The starting design was a nanobody that sat against V-type ATP synthase subunit F from Anaerolineae, its CDR3 paired with a target strand and its other two CDRs packed alongside.

Target: MNKMIVITKSDQVDGFRLAGVDAIGVDDIETVEGLIKSWLKSREQVLLALDDGLFSMLDKDLVNKVYASDDLMLVTIPDRVMSGGENARRKQIYEMIRHATGVQIRFKGENNG

Starting nanobody: QVQLQESGGGLVQAGDSLRLSCAASGRTSSILVMGWFRQAPGKEREFVAASFYKTYYADSVKGRFTISRNNAKNTVYLQMNSLKPEDTAVYYCVASKMFNEKLVRERELYPYWGQGTQVTVSS

Folding the sequences together gives this model.
Amino acid sequence: MNKMIVITKSDQVDGFRLAGVDAIGVDDIETVEGLIKSWLKSREQVLLALDDGLFSMLDKDLVNKVYASDDLMLVTIPDRVMSGGENARRKQIYEMIRHATGVQIRFKGENNG
Amino acid sequence: QVQLQESGGGLVQAGDSLRLSCAASGRTSSILVMGWFRQAPGKEREFVAASFYKTYYADSVKGRFTISRNNAKNTVYLQMNSLKPEDTAVYYCVASKMFNEKLVRERELYPYWGQGTQVTVSS
């Protein structure tokens, strides 16, 4: 069964949790790398949504290991400025997750006519 | 472990249309992004188009090429209209389990590549 986890900055994590999404708030790259290494070792089937700023700080060798993994999929979360606001950013993230899972998922607070 | 197989290439005249297909097999449930690169003789591989939750195009093909996708068949298509001699290239299907909007046009995002299909556009 696929698991989906969001890793974002600590001040942004509550918004995802209120929407019913498993989320981890982190502010340091070493913690992020530790989590990724743990998932790679355990061979868990995980869709990881990772803050783009944190992604850009990842060690290059670790990124290559993610590419080589059979079980870890990764999307990056665009920053608030690039998305045109928090509501637009959240909707974009939900659309990426929906396409990645291949299933129509209704998240809490989703505005879908 | 994903395998990509392109089809639909060939020899056409300038102004013609051609549709490329690429079928993915293997661990297709891990595929997020599918797309196309091309390589003209003596040139480096260049981005053409990609499809995930939205579509992306190289400026040189916007308005002429359309990428589409059938996820049930794990297949991506490239509809190429108004073909020009400069579109002559080997077209490669690409795929990735990773998505970053800043990298979608970069070869480095794509670990999976097909063998390529030749498109030749005569003047």

With each chain numbered sequentially, binder K97 and F99 made backbone hydrogen bonds to the target strand at L74 and T76. Between them, binder M98 lay in a hydrophobic patch, while binder F52 and Y53 covered the target helix running from Q92 to H99. All structures and binding outcomes here were computed by a model, not measured.

The first design, L32→F + N100→H + L103→F, altered three binder residues. L32 had packed against target M73 and A100, N100 had hydrogen-bonded to target D52, and L103 had grazed target F55. Predicted affinity was far lower, and no reliable pose emerged. Three new rings may have crowded the interface.

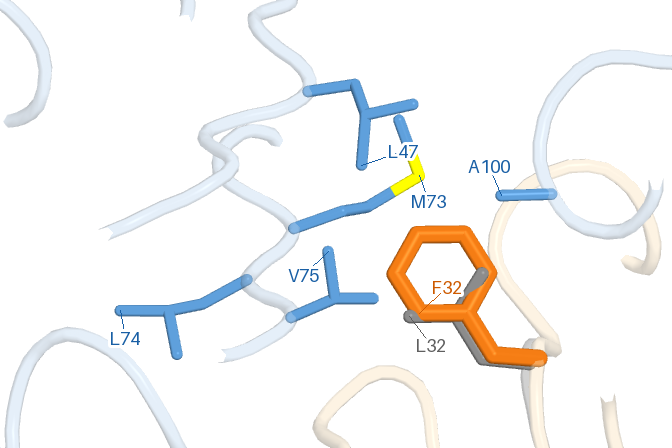
L32→F near target M73, V75 and A100, with the old side chain gray, the new one orange and target residues blue. In every panel, a dashed line is a polar contact in that particular model; the text goes by what most predictions agree on, which may be fewer bonds.

In F52→I + F99→Y + L109→Y, both phenylalanines had rested on target V75 and M96, while the leucine had brushed target Y67. The modelled interface deteriorated sharply. The binder could not be placed with confidence, perhaps because the shared aromatic packing was disturbed.

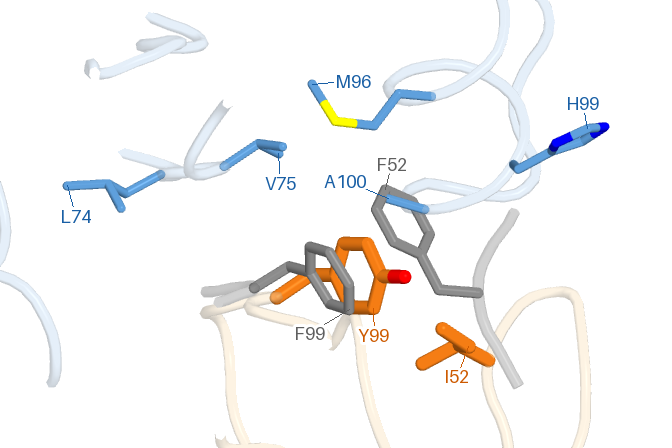
F99→Y and F52→I beside target V75, M96 and H99.

S30→A + N100→H + E101→D changed a serine lying against target M73 and the hydrogen-bond partners of target D52 and Q92. This was predicted to impair binding. Alanine kept its contact and histidine its bond, but the shorter aspartate no longer reached target Q92, and binder M98 lost target F55. Either loss could have contributed.

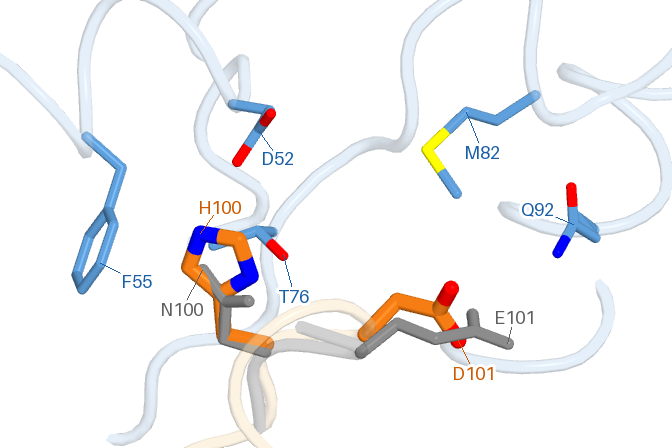
N100→H and E101→D with target D52, T76 and Q92.

Next came S30→F + F99→V + N100→M, at residues that had packed against target M73, V75 and T76, respectively. Expected affinity fell steeply, with no dependable pose. Valine probably covered less surface than the ring, and methionine could hardly replace the hydrogen bond to target D52.

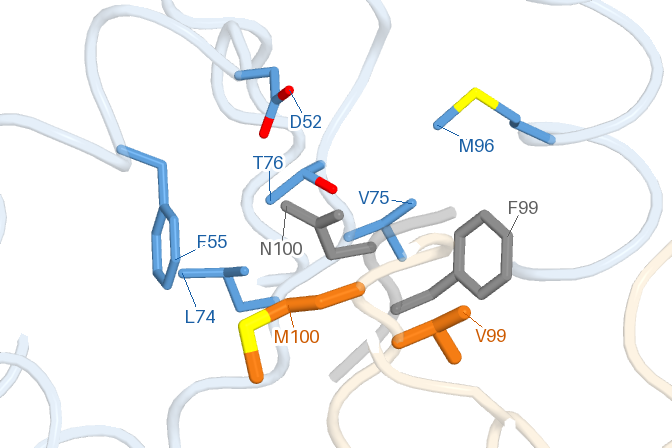
F99→V and N100→M with target D52, V75, T76 and M96.

F52→P + K97→I + N100→I replaced the ring on target M96 and H99, the lysine bonded to the backbone of target S69, and the asparagine bonded to target D52. The changes were predicted to impair binding severely. No convincing pose remained to inspect, but isoleucine side chains cannot hydrogen-bond, and proline may have distorted CDR2.

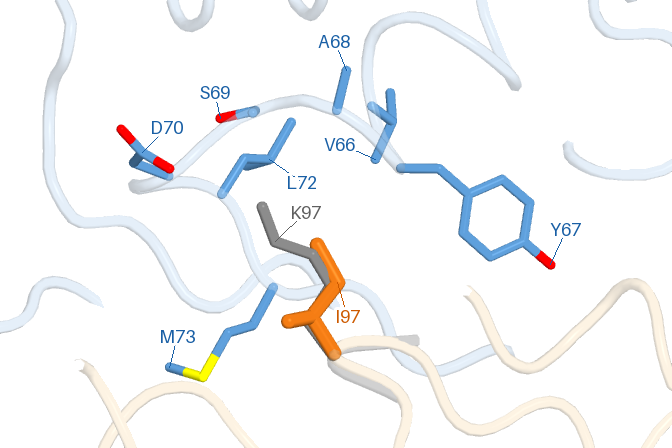
K97→I laid onto the earlier pose, near target V66, Y67 and S69.

In K54→S + K102→G + L109→F, binder K54 had no steady partner, K102 formed a salt bridge with target D52, and L109 skimmed target Y67. Predicted affinity was lower. The backbone of binder F109 bonded to target Y67 and binder F52 reached target A100, but these gains apparently did not repay the lost salt bridge.

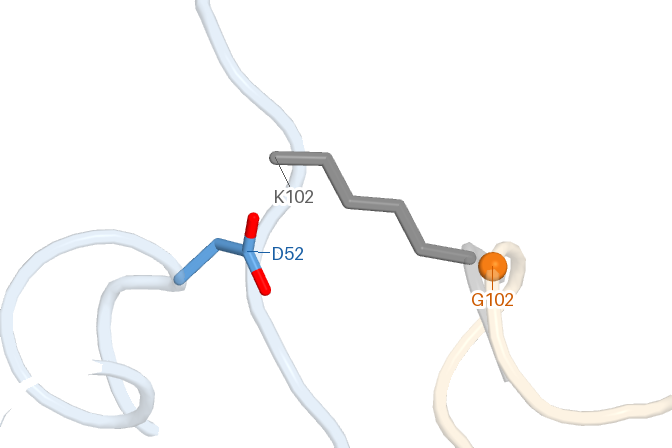
K102→G opposite target D52.

Y53→Q + K97→H + E101→H altered both hydrogen-bond partners of target Q92, along with the lysine lying on target Y67. The modelled interface deteriorated greatly, leaving the pose uncertain. Losing the tyrosine's broad contact with the helix was one plausible cause.

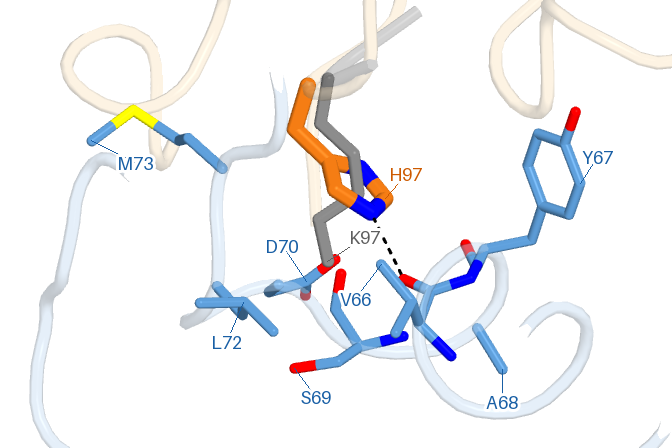
K97→H beside target Y67, S69 and L72.

The single change K102→R concerned the salt bridge to target D52. The modelled interface improved. Arginine kept the bridge and added a hydrogen bond to target S56, probably because its broad guanidinium group could serve both partners. This design replaced the start as the incumbent, the basis for further changes.

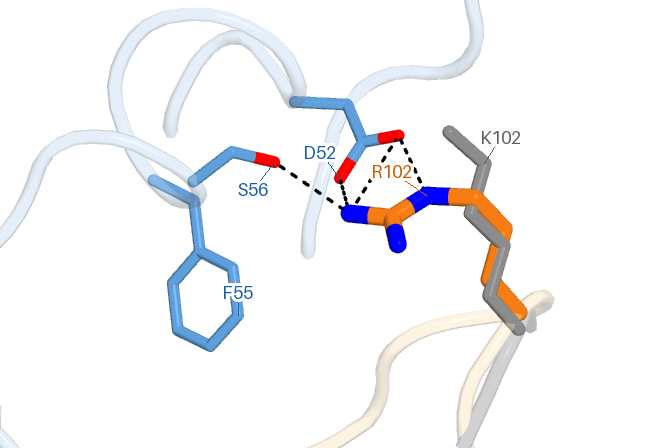
K102→R with target D52, F55 and S56.

S30→N + R102→P + E108→D changed that arginine, the serine on target M73, and a glutamate whose backbone bonded to target Y67. Predicted affinity dropped a long way. Binder N30 gained a bond to the backbone of target D70 and binder D108 kept the existing bond, but proline scarcely reached target D52. Losing the arginine's interactions, perhaps with added loop strain, was the likeliest cause.

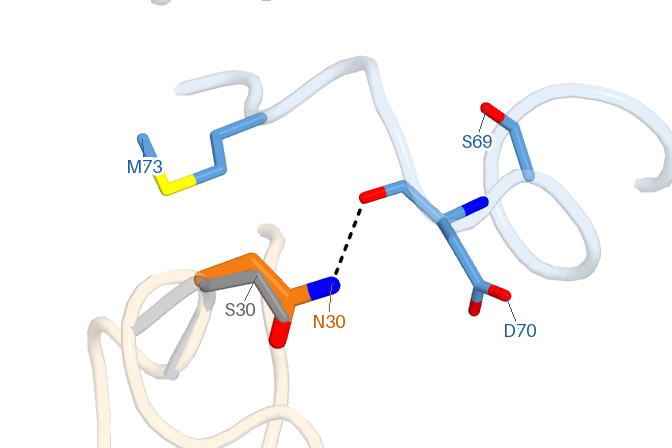
S30→N near target S69, D70 and M73.

F99→L + L103→M + L109→I exchanged hydrophobic residues that had packed on target M96 and F55 and grazed target Y67. It was expected to reduce affinity greatly, and no trustworthy pose was found. Every design replacing binder F99 had fared badly, suggesting that its ring mattered, although it was never changed alone.

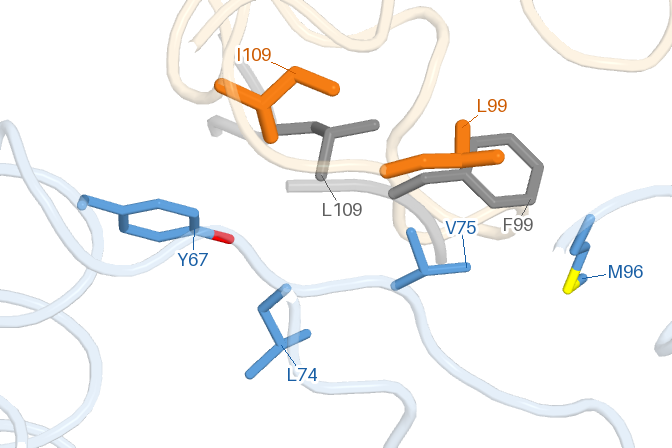
F99→L and L109→I with target Y67, V75 and M96.

In S29→P + Y53→L + S96→D, the serines had lightly touched target M73 and Y67, while the tyrosine had spanned target Q92, E95, M96 and H99. Modelled binding was much weaker, without a settled pose. Leucine lacked the tyrosine's flat face and hydroxyl, though the proline or the new charge could also have been responsible.

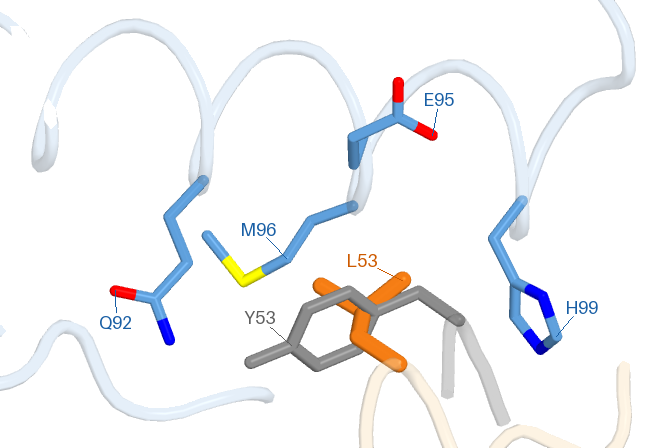
Y53→L against target Q92, E95, M96 and H99.

L109→M changed only the leucine at the edge of target Y67. Predicted affinity was essentially unchanged, and the incumbent stayed. Methionine made the same glancing contact, so there was probably little to gain or lose.

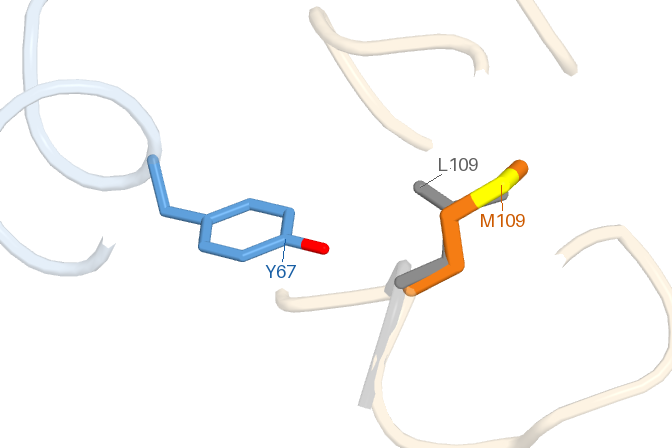
L109→M beside target Y67.

In L32→I + F52→W + K97→Q, the leucine had touched target M73 and A100, the phenylalanine target V75, M96 and H99, and the lysine target Y67, S69 and L74. Predicted affinity was higher, making this the incumbent. Isoleucine traded target A100 for V75, tryptophan kept the ring's partners, and glutamine bonded to the backbones of target V66 and Y67 as well as S69. The amide's bonds may have helped offset the loss of binder R27's salt bridge to target D70 and binder F99's contact with target M96.

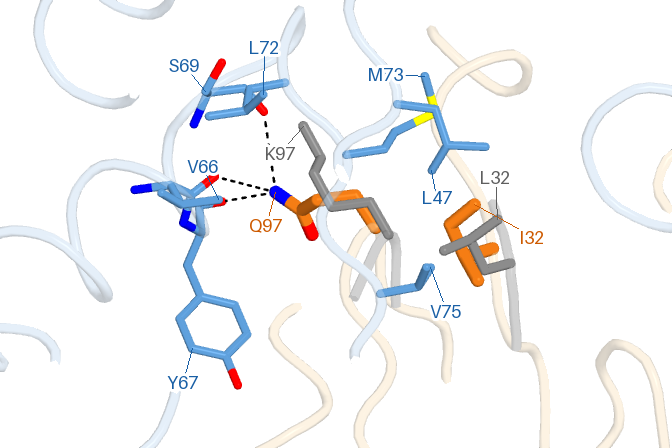
K97→Q and L32→I with target V66, Y67, S69, M73 and V75.

I32→K + M98→R + N100→L replaced the isoleucine on target M73 and V75, the methionine among target F55, V63, V66, Y67 and L74, and the asparagine bonded to target D52 and T76. The modelled interface deteriorated badly and had no secure pose. Burying two charges against nonpolar surfaces was probably costly.

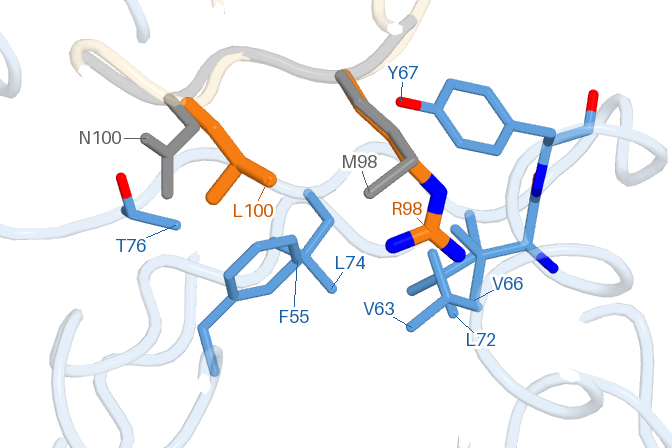
M98→R and N100→L laid onto the earlier pose, near target F55, V66, L74 and T76.

I32→K + Y53→F + L103→D involved the same isoleucine, the tyrosine bonded to target Q92, and a leucine now resting on target F55. A large loss of affinity was predicted, with the pose unresolved. Charges again faced hydrophobic partners, so the missing hydroxyl could not be blamed separately.

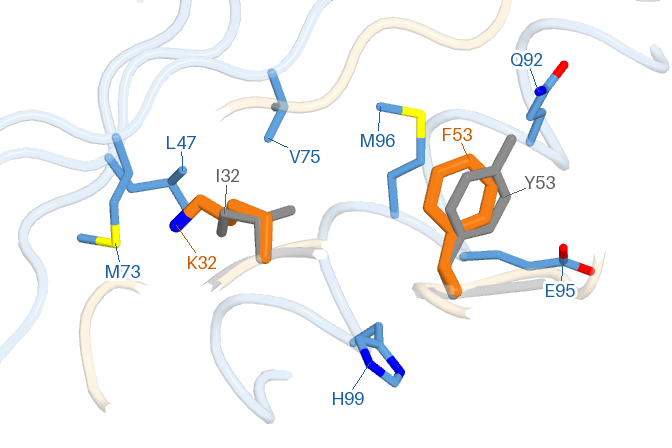
Y53→F and I32→K laid onto the earlier pose, near target M73, V75 and Q92.

S96→Y changed a serine that had only just reached target Y67. This alone was predicted to impair binding severely, and no credible pose resulted. The sparse contacts did not explain it, but a large ring at the base of CDR3 may have displaced the loop.

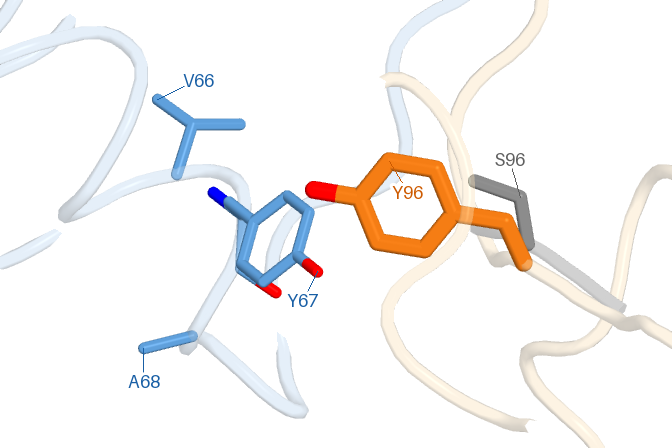
S96→Y near target V66, Y67 and A68.

S30→N + W52→F + Q97→N altered the serine on target M73, the ring on target V75, M96 and H99, and the amide bonded to the target backbone around Y67. The changes were expected to enhance affinity and were kept. Binder N30 bonded to the backbone of target D70, the restored F52 also reached target A100, and binder N97 bonded to the backbones of target V66 and L72. Binder R27 regained its salt bridge and F99 its contact with target M96. Together these gains may have outweighed the losses, which included binder E101's bond to target Q92.

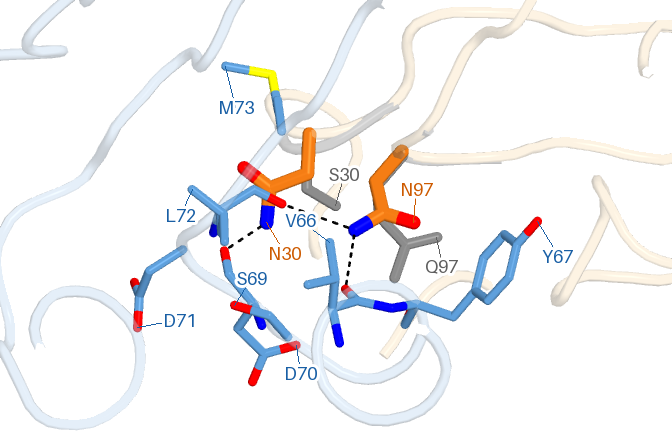
Q97→N and S30→N with target V66, D70, L72 and M73.

This design was the best overall. It differed from the start by S30→N + L32→I + K97→N + K102→R, with a confidently modelled interface and far higher predicted affinity.

Final nanobody: QVQLQESGGGLVQAGDSLRLSCAASGRTSNIIVMGWFRQAPGKEREFVAASFYKTYYADSVKGRFTISRNNAKNTVYLQMNSLKPEDTAVYYCVASNMFNERLVRERELYPYWGQGTQVTVSS

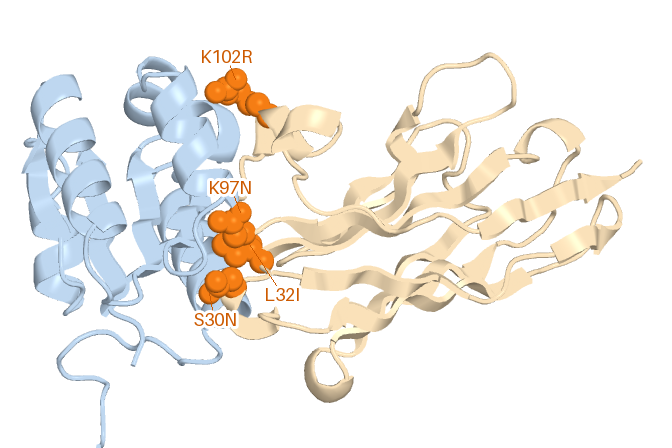
The final complex, with the target pale blue, the binder pale orange and side chains that differ from the start as orange spheres.

The predictions favored a binder that paired its backbone with target L74 and T76 through positions 97 and 99, and surrounded that pairing with hydrophobic side chains. Binder M98 filled the patch around target F55 and V66, with L103 beside it, while binder I32 lay on the strand and the aromatic F52, Y53 and F99 met the helix. Polar contacts suited amides at binder positions 30 and 97, facing the target backbone, asparagine at 100 for target D52, and arginine at 102 for target D52 and S56. Only the arginine's predicted benefit was shown in isolation. The predictions disfavored a bulky ring at binder position 96, as well as designs that put charges on the hydrophobic contacts, stripped away the aromatic rings or removed the positive charge facing target D52.